Side-chain changes in a nanobody directed at the AoiG carrier domain

The target was the carrier domain of the non-reducing polyketide synthase AoiG from Aspergillus oryzae: PHVEDAWQQVLEMIARELGVDPGQLTEDVNFTDMGVDSLMSLTIIGNFREFLSLDVPWSLFEDCPSVQSLRIYLNMSS

The starting binder was a nanobody of 114 residues: QVQLVESGGGLVQAEGSLRLSCLVSGDISSVFYMGWYRQAPGKQREFVARIYSDGTTGYADSVRGRFTISKDNSKKTLYLQMGSLQPEDTAVYYCRLRGLDIYWGQGTQVTVSS

Here is the predicted structure of the unmutated complex.
């Protein structure tokens, strides 16, 4: 699978849970500014694990507070 | 099926208050969280406040300290108490419910005049 396709799936899953358009998740966006709190982050990570088979730590959004940092993390982890 | 009906919107002067209600009909046994969003003309819909089934709340920075989200499970109603309203709070306010699926209400207009 292409990296771009996987990244788009990640963005779409985050956006769906947050109630925003995927286009609002630009590289410079911090997730807390979009409504990600600790419980929401666990929900999103659970979705990543269940539906995208991403083996990411439960601390993901603490370690990757911005869209850009998440993209870099996932690229380095693949 | 779950349906959400917002009410309580209207015209209010700056520094005024309003209380929005969202009546939930249908099966709510699997609700994980509910929340309020708003959309001003020409802008993207934005998060306002969320309340989880355990009572934990979260707020957008722009409303923290001025708005309070709450629920009454016996009445199947979600509330948003809005205080210290400013013209920038003018928007259509939407109720959102995340259960097994995601549901949106039709919205209620809040207009804050200067």
């Amino acid at each position: 699978p292409h990296v771009e396709d996987a990244w788009q799936q990640v963005l779409e899953m985050i956006a769906r849970e947050l109630g925003v358009d995927p286009g609002q998740l630009t590289e410079d966006v911090n997730f807390t500014d979009m409504g990600v709190d600790s419980l929401m982050s666990l929900t999103i990570i659970g979705n990543f694990r269940e539906f995208l088979s991403l083996d990411v730590p439960w601390s993901l959004f603490e370690d990757c507070p911005s869209v850009q940092s998440l993209r870099i993390y996932l690229n380095m982890s693949s | 099926q779950v349906q959400l009906v917002e009410s309580g919107g209207g015209l209010v002067q700056a520094e005024g208050s309003l209380r929005l209600s969202c009546l939930v009909s249908g099966d709510i046994s699997s609700v994980f969280y509910m929340g309020w969003y708003r959309q001003a003309p020409g802008k993207q819909r934005e998060f306002v406040a969320r309340i989880y089934s355990d009572g934990t709340t979260g707020y957008a920075d722009s409303v923290r300290g001025r708005f309070t989200i709450s629920k009454d499970n016996s009445k199947k109603t979600l509330y948003l108490q809005m205080g210290s309203l400013q013209p920038e709070d003018t928007a259509v306010y939407y109720c959102r419910l995340r259960g097994l699926d995601i549901y949106w209400g039709q919205g209620t207009q809040v207009t804050v005049s200067s």

Residues were numbered sequentially along each chain, not by an antibody scheme. Nothing was measured: every structure and every effect on binding was a model's prediction.

The site comprised two main stretches of the target. In one, helical Arg16, Glu17 and Leu18 led into a loop at Gly19, facing the binder's CDR3, its CDR1 residue Tyr33 and part of its framework. In the other, a loop bearing Gly35 and Asp37 led into a helix presenting Leu39, Met40 and Thr43, largely opposite CDR2. Each step altered the incumbent, the best design up to that point, and was judged against it.

In the first step, predicted binding under Asp54→Asn and Thr56→Phe was severely impaired. Within CDR2, Asp54 had made no steady target contact, while Thr56 had rested against target Leu39. The variant could not be placed reliably on the target. A phenyl ring may have been too bulky beside Leu39, but its effect could not be separated from the loss of charge at position 54.

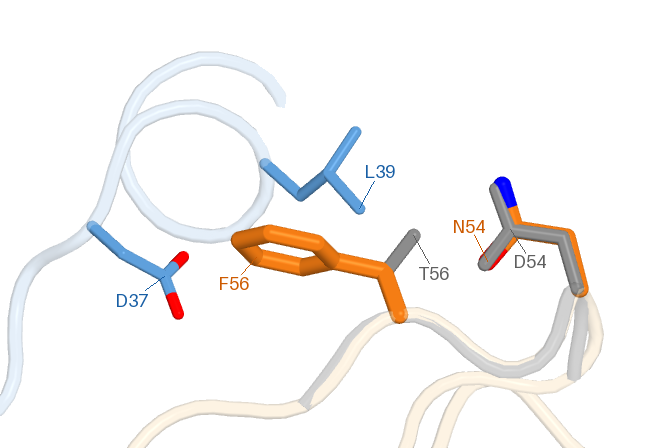
Thr56→Phe and Asp54→Asn laid onto the earlier pose, with old side chains in gray, new ones in orange, and target Asp37 and Leu39 in blue. Dashes in these pictures mark polar contacts in a single prediction; the text goes by what most predictions agree on, which may be fewer bonds.

In the second step, Gly58→His raised predicted binding. This CDR2 glycine had only grazed target Asp37, whereas histidine packed against both Gly35 and Asp37. The ring probably filled space over the target loop that glycine, lacking a side chain, had left open. The variant became the incumbent.

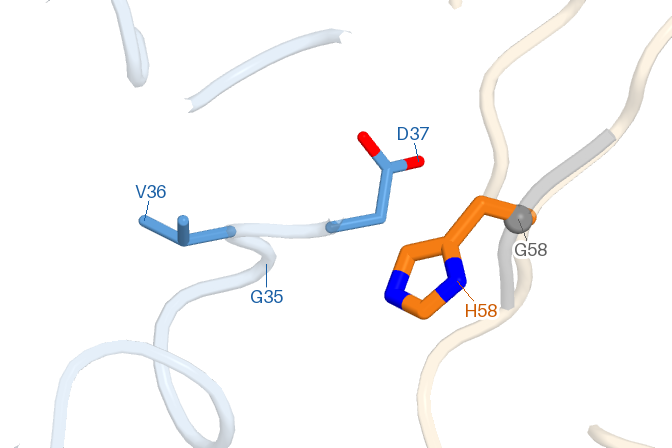
Gly58→His beside target Gly35, Val36 and Asp37.

The pair Arg50→Asn and Asp101→Tyr was, in modelled binding, a large setback from the incumbent. Arg50 in CDR2 had formed a hydrogen bond to the backbone of target Gly35 and a salt bridge with Asp37, and had lain against Met40. Asp101 in CDR3 had only brushed target Arg16 in this incumbent. No dependable complex emerged; the arginine was the likelier loss, although neither change was tested alone.

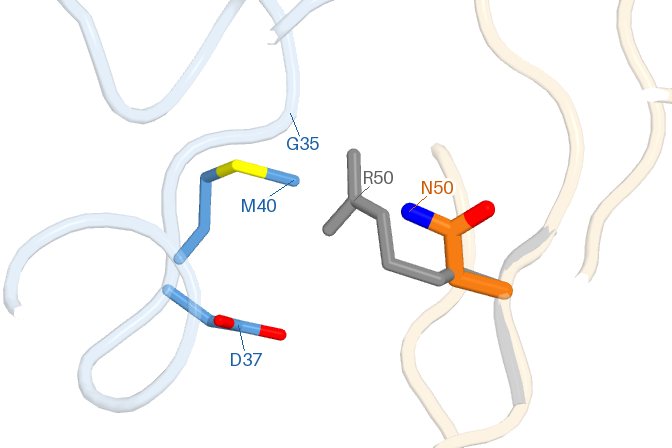
Arg50→Asn laid onto the earlier pose, with target Gly35, Asp37 and Met40.

There was reason to expect that the next change, Ile102→Tyr, made binding stronger. In CDR3, isoleucine had packed against target Arg16. Tyrosine kept that contact and added both packing and a hydrogen bond with Glu17, although binder Arg98 ceased to pack against that glutamate. A ring tipped with a hydroxyl plausibly suited these target residues, with their aliphatic stems and charged ends. Tyr102 was carried forward alongside His58.

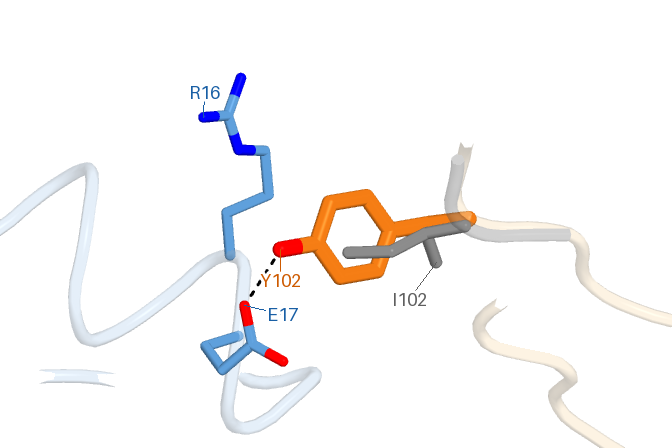
Ile102→Tyr beside target Arg16 and Glu17.

The main point about Arg50→Tyr was that it greatly weakened the predicted interaction. Arginine's contacts with target Gly35, Asp37 and Met40 gave way to no well-defined arrangement. Tyrosine offered bulk and a hydrogen-bond donor, but a rigid, neutral ring was presumably a poor substitute for a flexible cation beside an acidic loop.

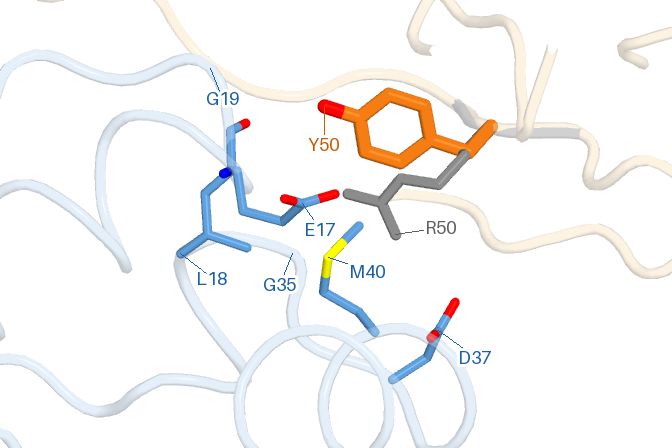
Arg50→Tyr superposed on the earlier pose, with target residues including Gly35, Asp37 and Met40.

Computed binding under Tyr33→Thr was sharply reduced. This CDR1 tyrosine had linked the two halves of the site, hydrogen-bonding to the backbone and side chain of target Glu17 while leaning on Met40. Threonine was probably too short to span them, and the variant found no convincing position.

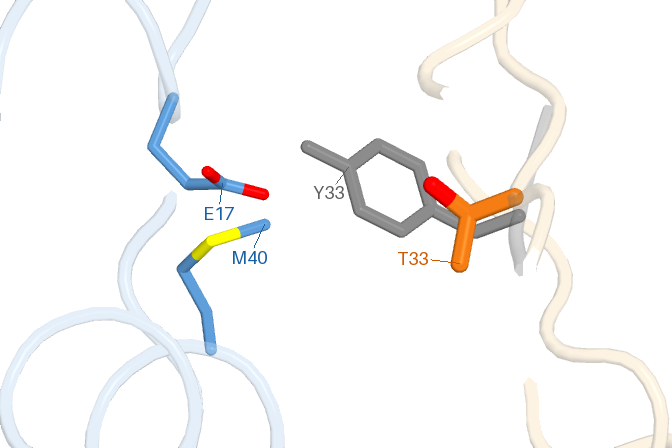
Tyr33→Thr laid onto the earlier pose, with target Glu17 and Met40.

In the seventh step, Arg50→Ser lowered predicted binding steeply. The complex was too uncertain to interpret, but a small, uncharged serine was unlikely to reach target Gly35, Asp37 and Met40 as arginine had. Taken with the tyrosine substitution, this suggested that crowding alone did not explain the sensitivity of position 50.

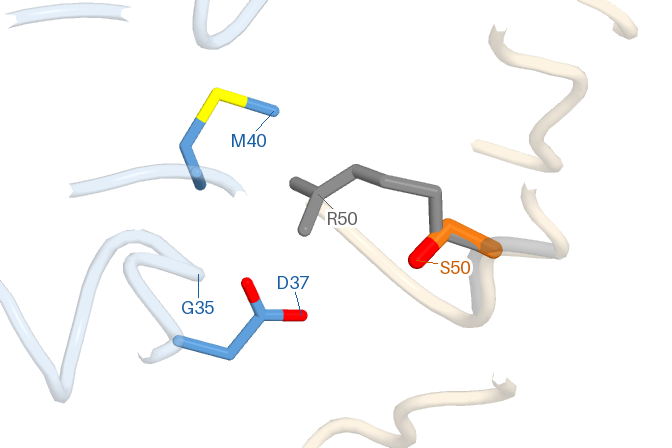
Arg50→Ser superposed on the earlier pose, with target Gly35, Asp37 and Met40.

In terms of expected binding, Tyr33→Leu with Tyr102→Trp fell far behind the incumbent. Both tyrosines had hydrogen-bonded to target Glu17, and the changes removed both hydroxyls, leaving no trustworthy binding geometry. Leucine could offer the glutamate no polar partner, and tryptophan carried its donor in a different place. Since position 33 had already proved sensitive, the step said little about tryptophan itself.

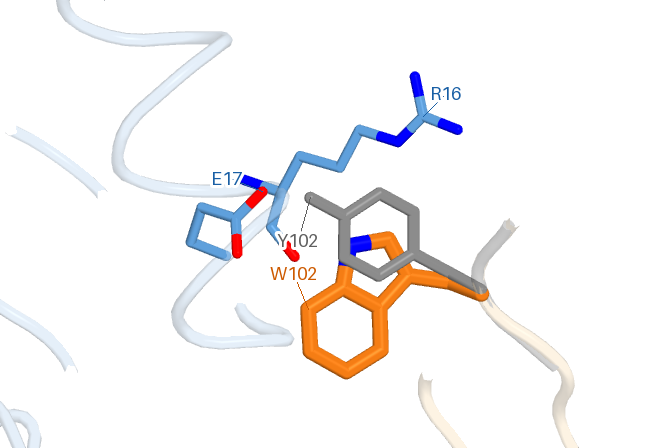
Tyr102→Trp beside target Arg16 and Glu17.

There were grounds to expect that Arg50→His with Tyr102→Glu made binding much weaker. No reliable contacts replaced those of the old residues. Histidine, shorter than arginine and mostly neutral, was probably a poorer partner for target Asp37, while glutamate would have brought a like charge toward target Glu17. Either could have accounted for the loss.

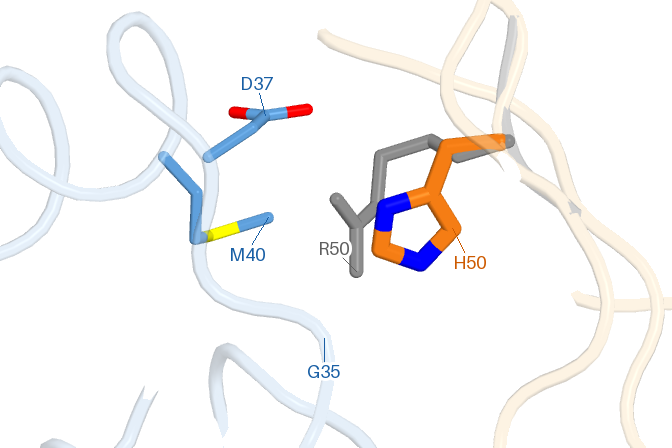
Arg50→His laid onto the earlier pose, with target Gly35, Asp37 and Met40.

What mattered about Tyr52→His with Tyr102→Asp was that the pair markedly weakened the modelled interaction. Tyr52 in CDR2 had packed against target Asp37 and Leu39 and hydrogen-bonded to Asp37 and the Met40 backbone. The variant's placement was unresolved, but the smaller histidine may have covered less of this surface, and aspartate may have been repelled by target Glu17.

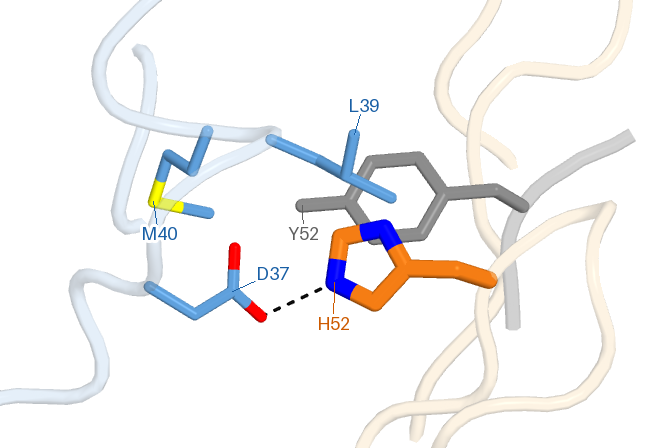
Tyr52→His beside target Asp37, Leu39 and Met40.

Predicted binding under Phe32→Leu and Tyr52→Trp was improved. In CDR1, Phe32 had packed against target Thr43, which leucine scarcely reached. Trp52 gave up the tyrosine's hydrogen bonds and lay across target Leu39 and Met40, while binder Arg98 regained its packing against Glu17. Broader coverage of the hydrophobic patch may have outweighed the lost bonds, though neither change could be credited alone. Both joined His58 and Tyr102 in the incumbent.

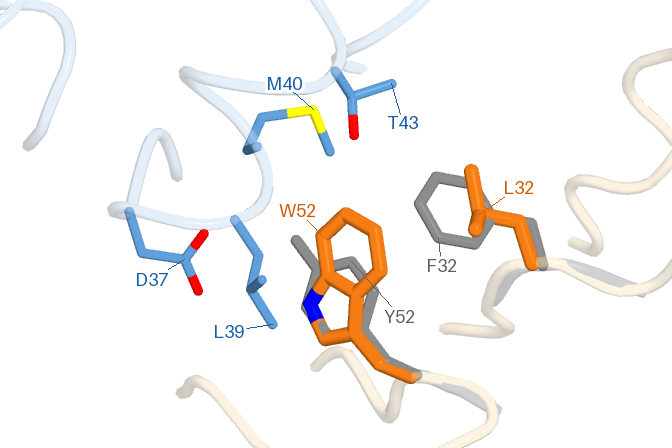
Tyr52→Trp and Phe32→Leu with target Asp37, Leu39, Met40 and Thr43.

In the twelfth step, Tyr102→Leu greatly lowered computed binding. Tyrosine had covered target Arg16 and Glu17 and hydrogen-bonded to the latter; with leucine, the binder had no settled position. The direction agreed with the earlier preference for tyrosine over isoleucine, but the contacts did not explain why leucine fared so poorly when isoleucine had supported a complex.

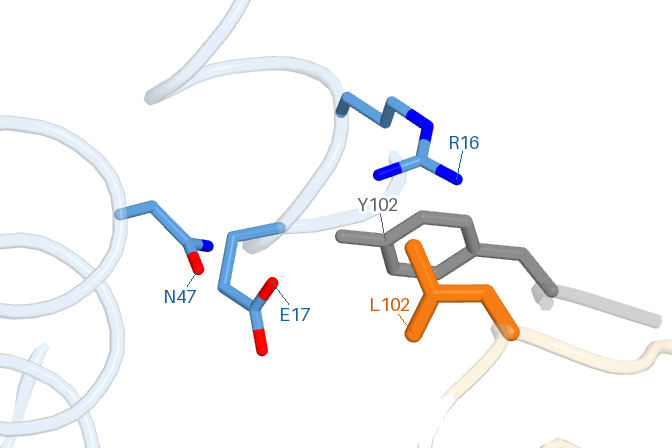
Tyr102→Leu with target Arg16, Glu17 and Asn47.

For predicted binding, Arg98→Lys was a major retreat from the incumbent. This CDR3 arginine had packed against target Glu17 and formed a salt bridge with it. Lysine preserved the charge yet yielded no credible complex, which suggested that the reach or the flat, multi-donor shape of the guanidinium group also mattered.

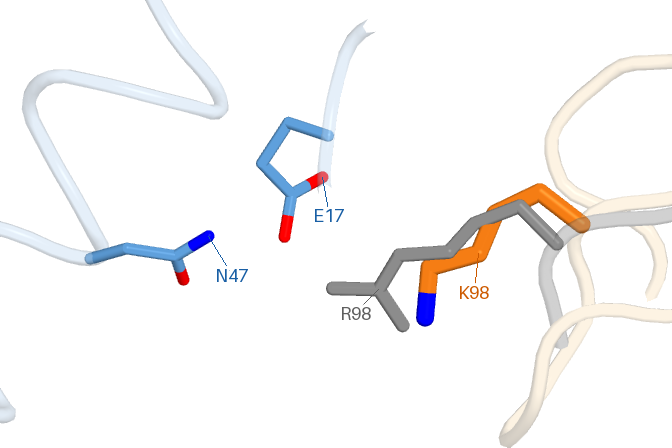
Arg98→Lys with target Glu17 and Asn47.

The change Trp52→Phe was expected to make binding far weaker. Tryptophan had covered target Leu39 and Met40, whereas the phenylalanine variant could not be positioned with confidence. Phenylalanine had neither the breadth of tryptophan nor the hydroxyl of tyrosine, and so perhaps lacked both ways of holding this surface.

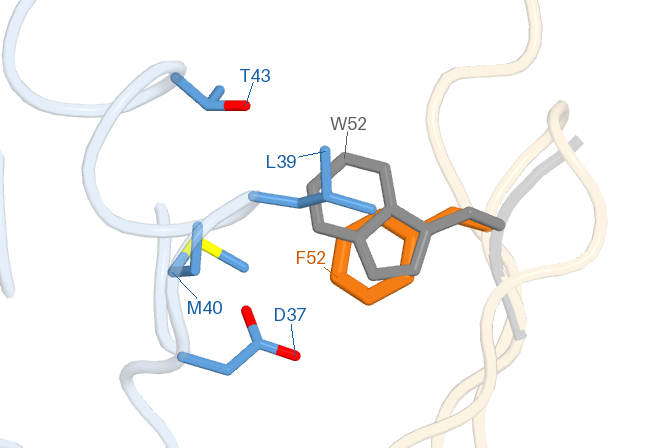
Trp52→Phe laid onto the earlier pose, with target Asp37, Leu39, Met40 and Thr43.

The essential finding for Thr56→Pro with Tyr102→Val was a much weaker predicted interaction. Threonine had contacted target Leu39, and tyrosine Arg16 and Glu17, but their replacements had no dependable contacts to examine. Proline may have distorted CDR2, and valine lacked the ring and hydroxyl that had engaged Glu17. Their shares in the loss remained unknown.

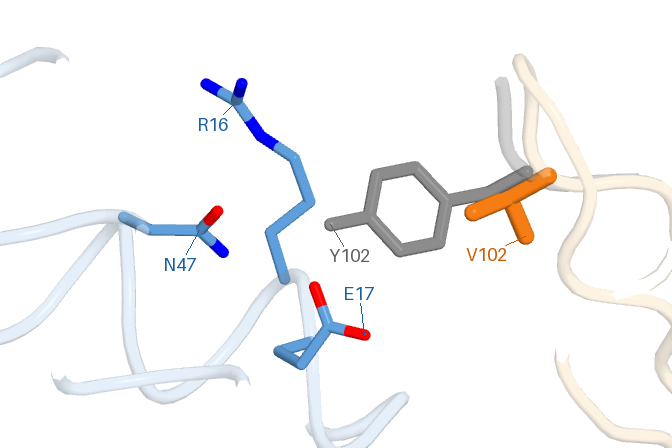
Tyr102→Val with target Arg16, Glu17 and Asn47.

Modelled binding under Arg96→Gln was heavily impaired. From CDR3, Arg96 had hydrogen-bonded to the backbone of target Arg16 and Glu17 and rested on Gly19. Exposed carbonyls at the end of a helix generally favor a positive donor, a role that the shorter, neutral glutamine probably could not fill. No clear binding mode remained.

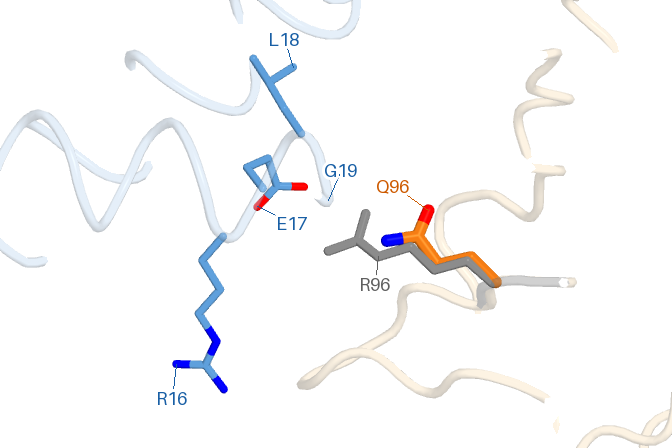
Arg96→Gln superposed on the earlier pose, with target Arg16, Glu17, Leu18 and Gly19.

Tried on the incumbent that now carried Leu32 and Trp52, Tyr33→Thr again lowered predicted binding sharply. The placement was once more uncertain, and the intervening changes had apparently not made the tyrosine's link between target Glu17 and Met40 dispensable.

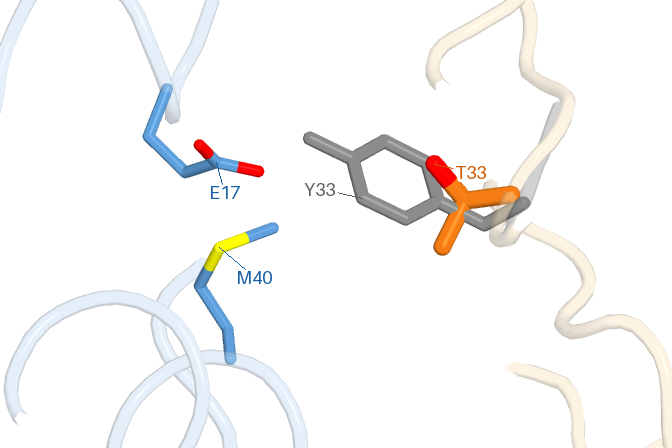
Tyr33→Thr laid onto the incumbent's pose, with target Glu17 and Met40.

The best design overall thus carried Phe32→Leu, Tyr52→Trp, Gly58→His and Ile102→Tyr. It was predicted to bind far better than the starting nanobody, although its interface was modelled with only moderate confidence.

Its sequence was: QVQLVESGGGLVQAEGSLRLSCLVSGDISSVLYMGWYRQAPGKQREFVARIWSDGTTHYADSVRGRFTISKDNSKKTLYLQMGSLQPEDTAVYYCRLRGLDYYWGQGTQVTVSS

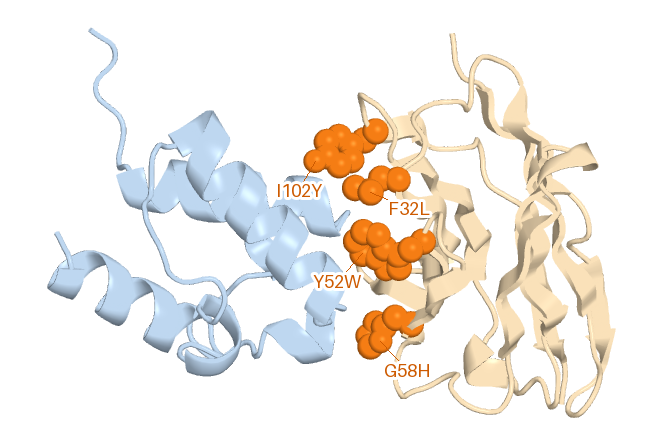
The whole final complex, with the target in pale blue, the binder in pale orange and the side chains that differ from the start as orange spheres.

Taken together, the predictions favored a binder that surrounded target Glu17 with long hydrogen-bond donors: Tyr33 and Tyr102 at its side chain, Arg98 as its salt-bridge partner, and Arg96 on the backbone at the helix end. Across the site, they favored Arg50 between target Gly35 and Met40, histidine over glycine at position 58, and a broad Trp52, introduced together with Leu32, over target Leu39 and Met40. Arg50 no longer showed its salt bridge to Asp37 in the final model, so its length and backbone hydrogen bond may have mattered as much as its charge. Binder Thr56 and Asp101 added contacts with target Leu39 and Arg16, respectively, but were never changed alone, and the contacting framework residues, including Tyr37, Phe47 and Trp104, went untested.

The predictions disfavored replacing any of those three arginines, even with lysine at position 98, as well as shortening Tyr33, reducing Trp52 to phenylalanine or exchanging Tyr102 for an aliphatic residue. Acidic residues at position 102 also appeared unsuitable, though they were seen only in paired changes. The favored course was to keep the polar network around target Glu17 and add aromatic packing beside it and along CDR2.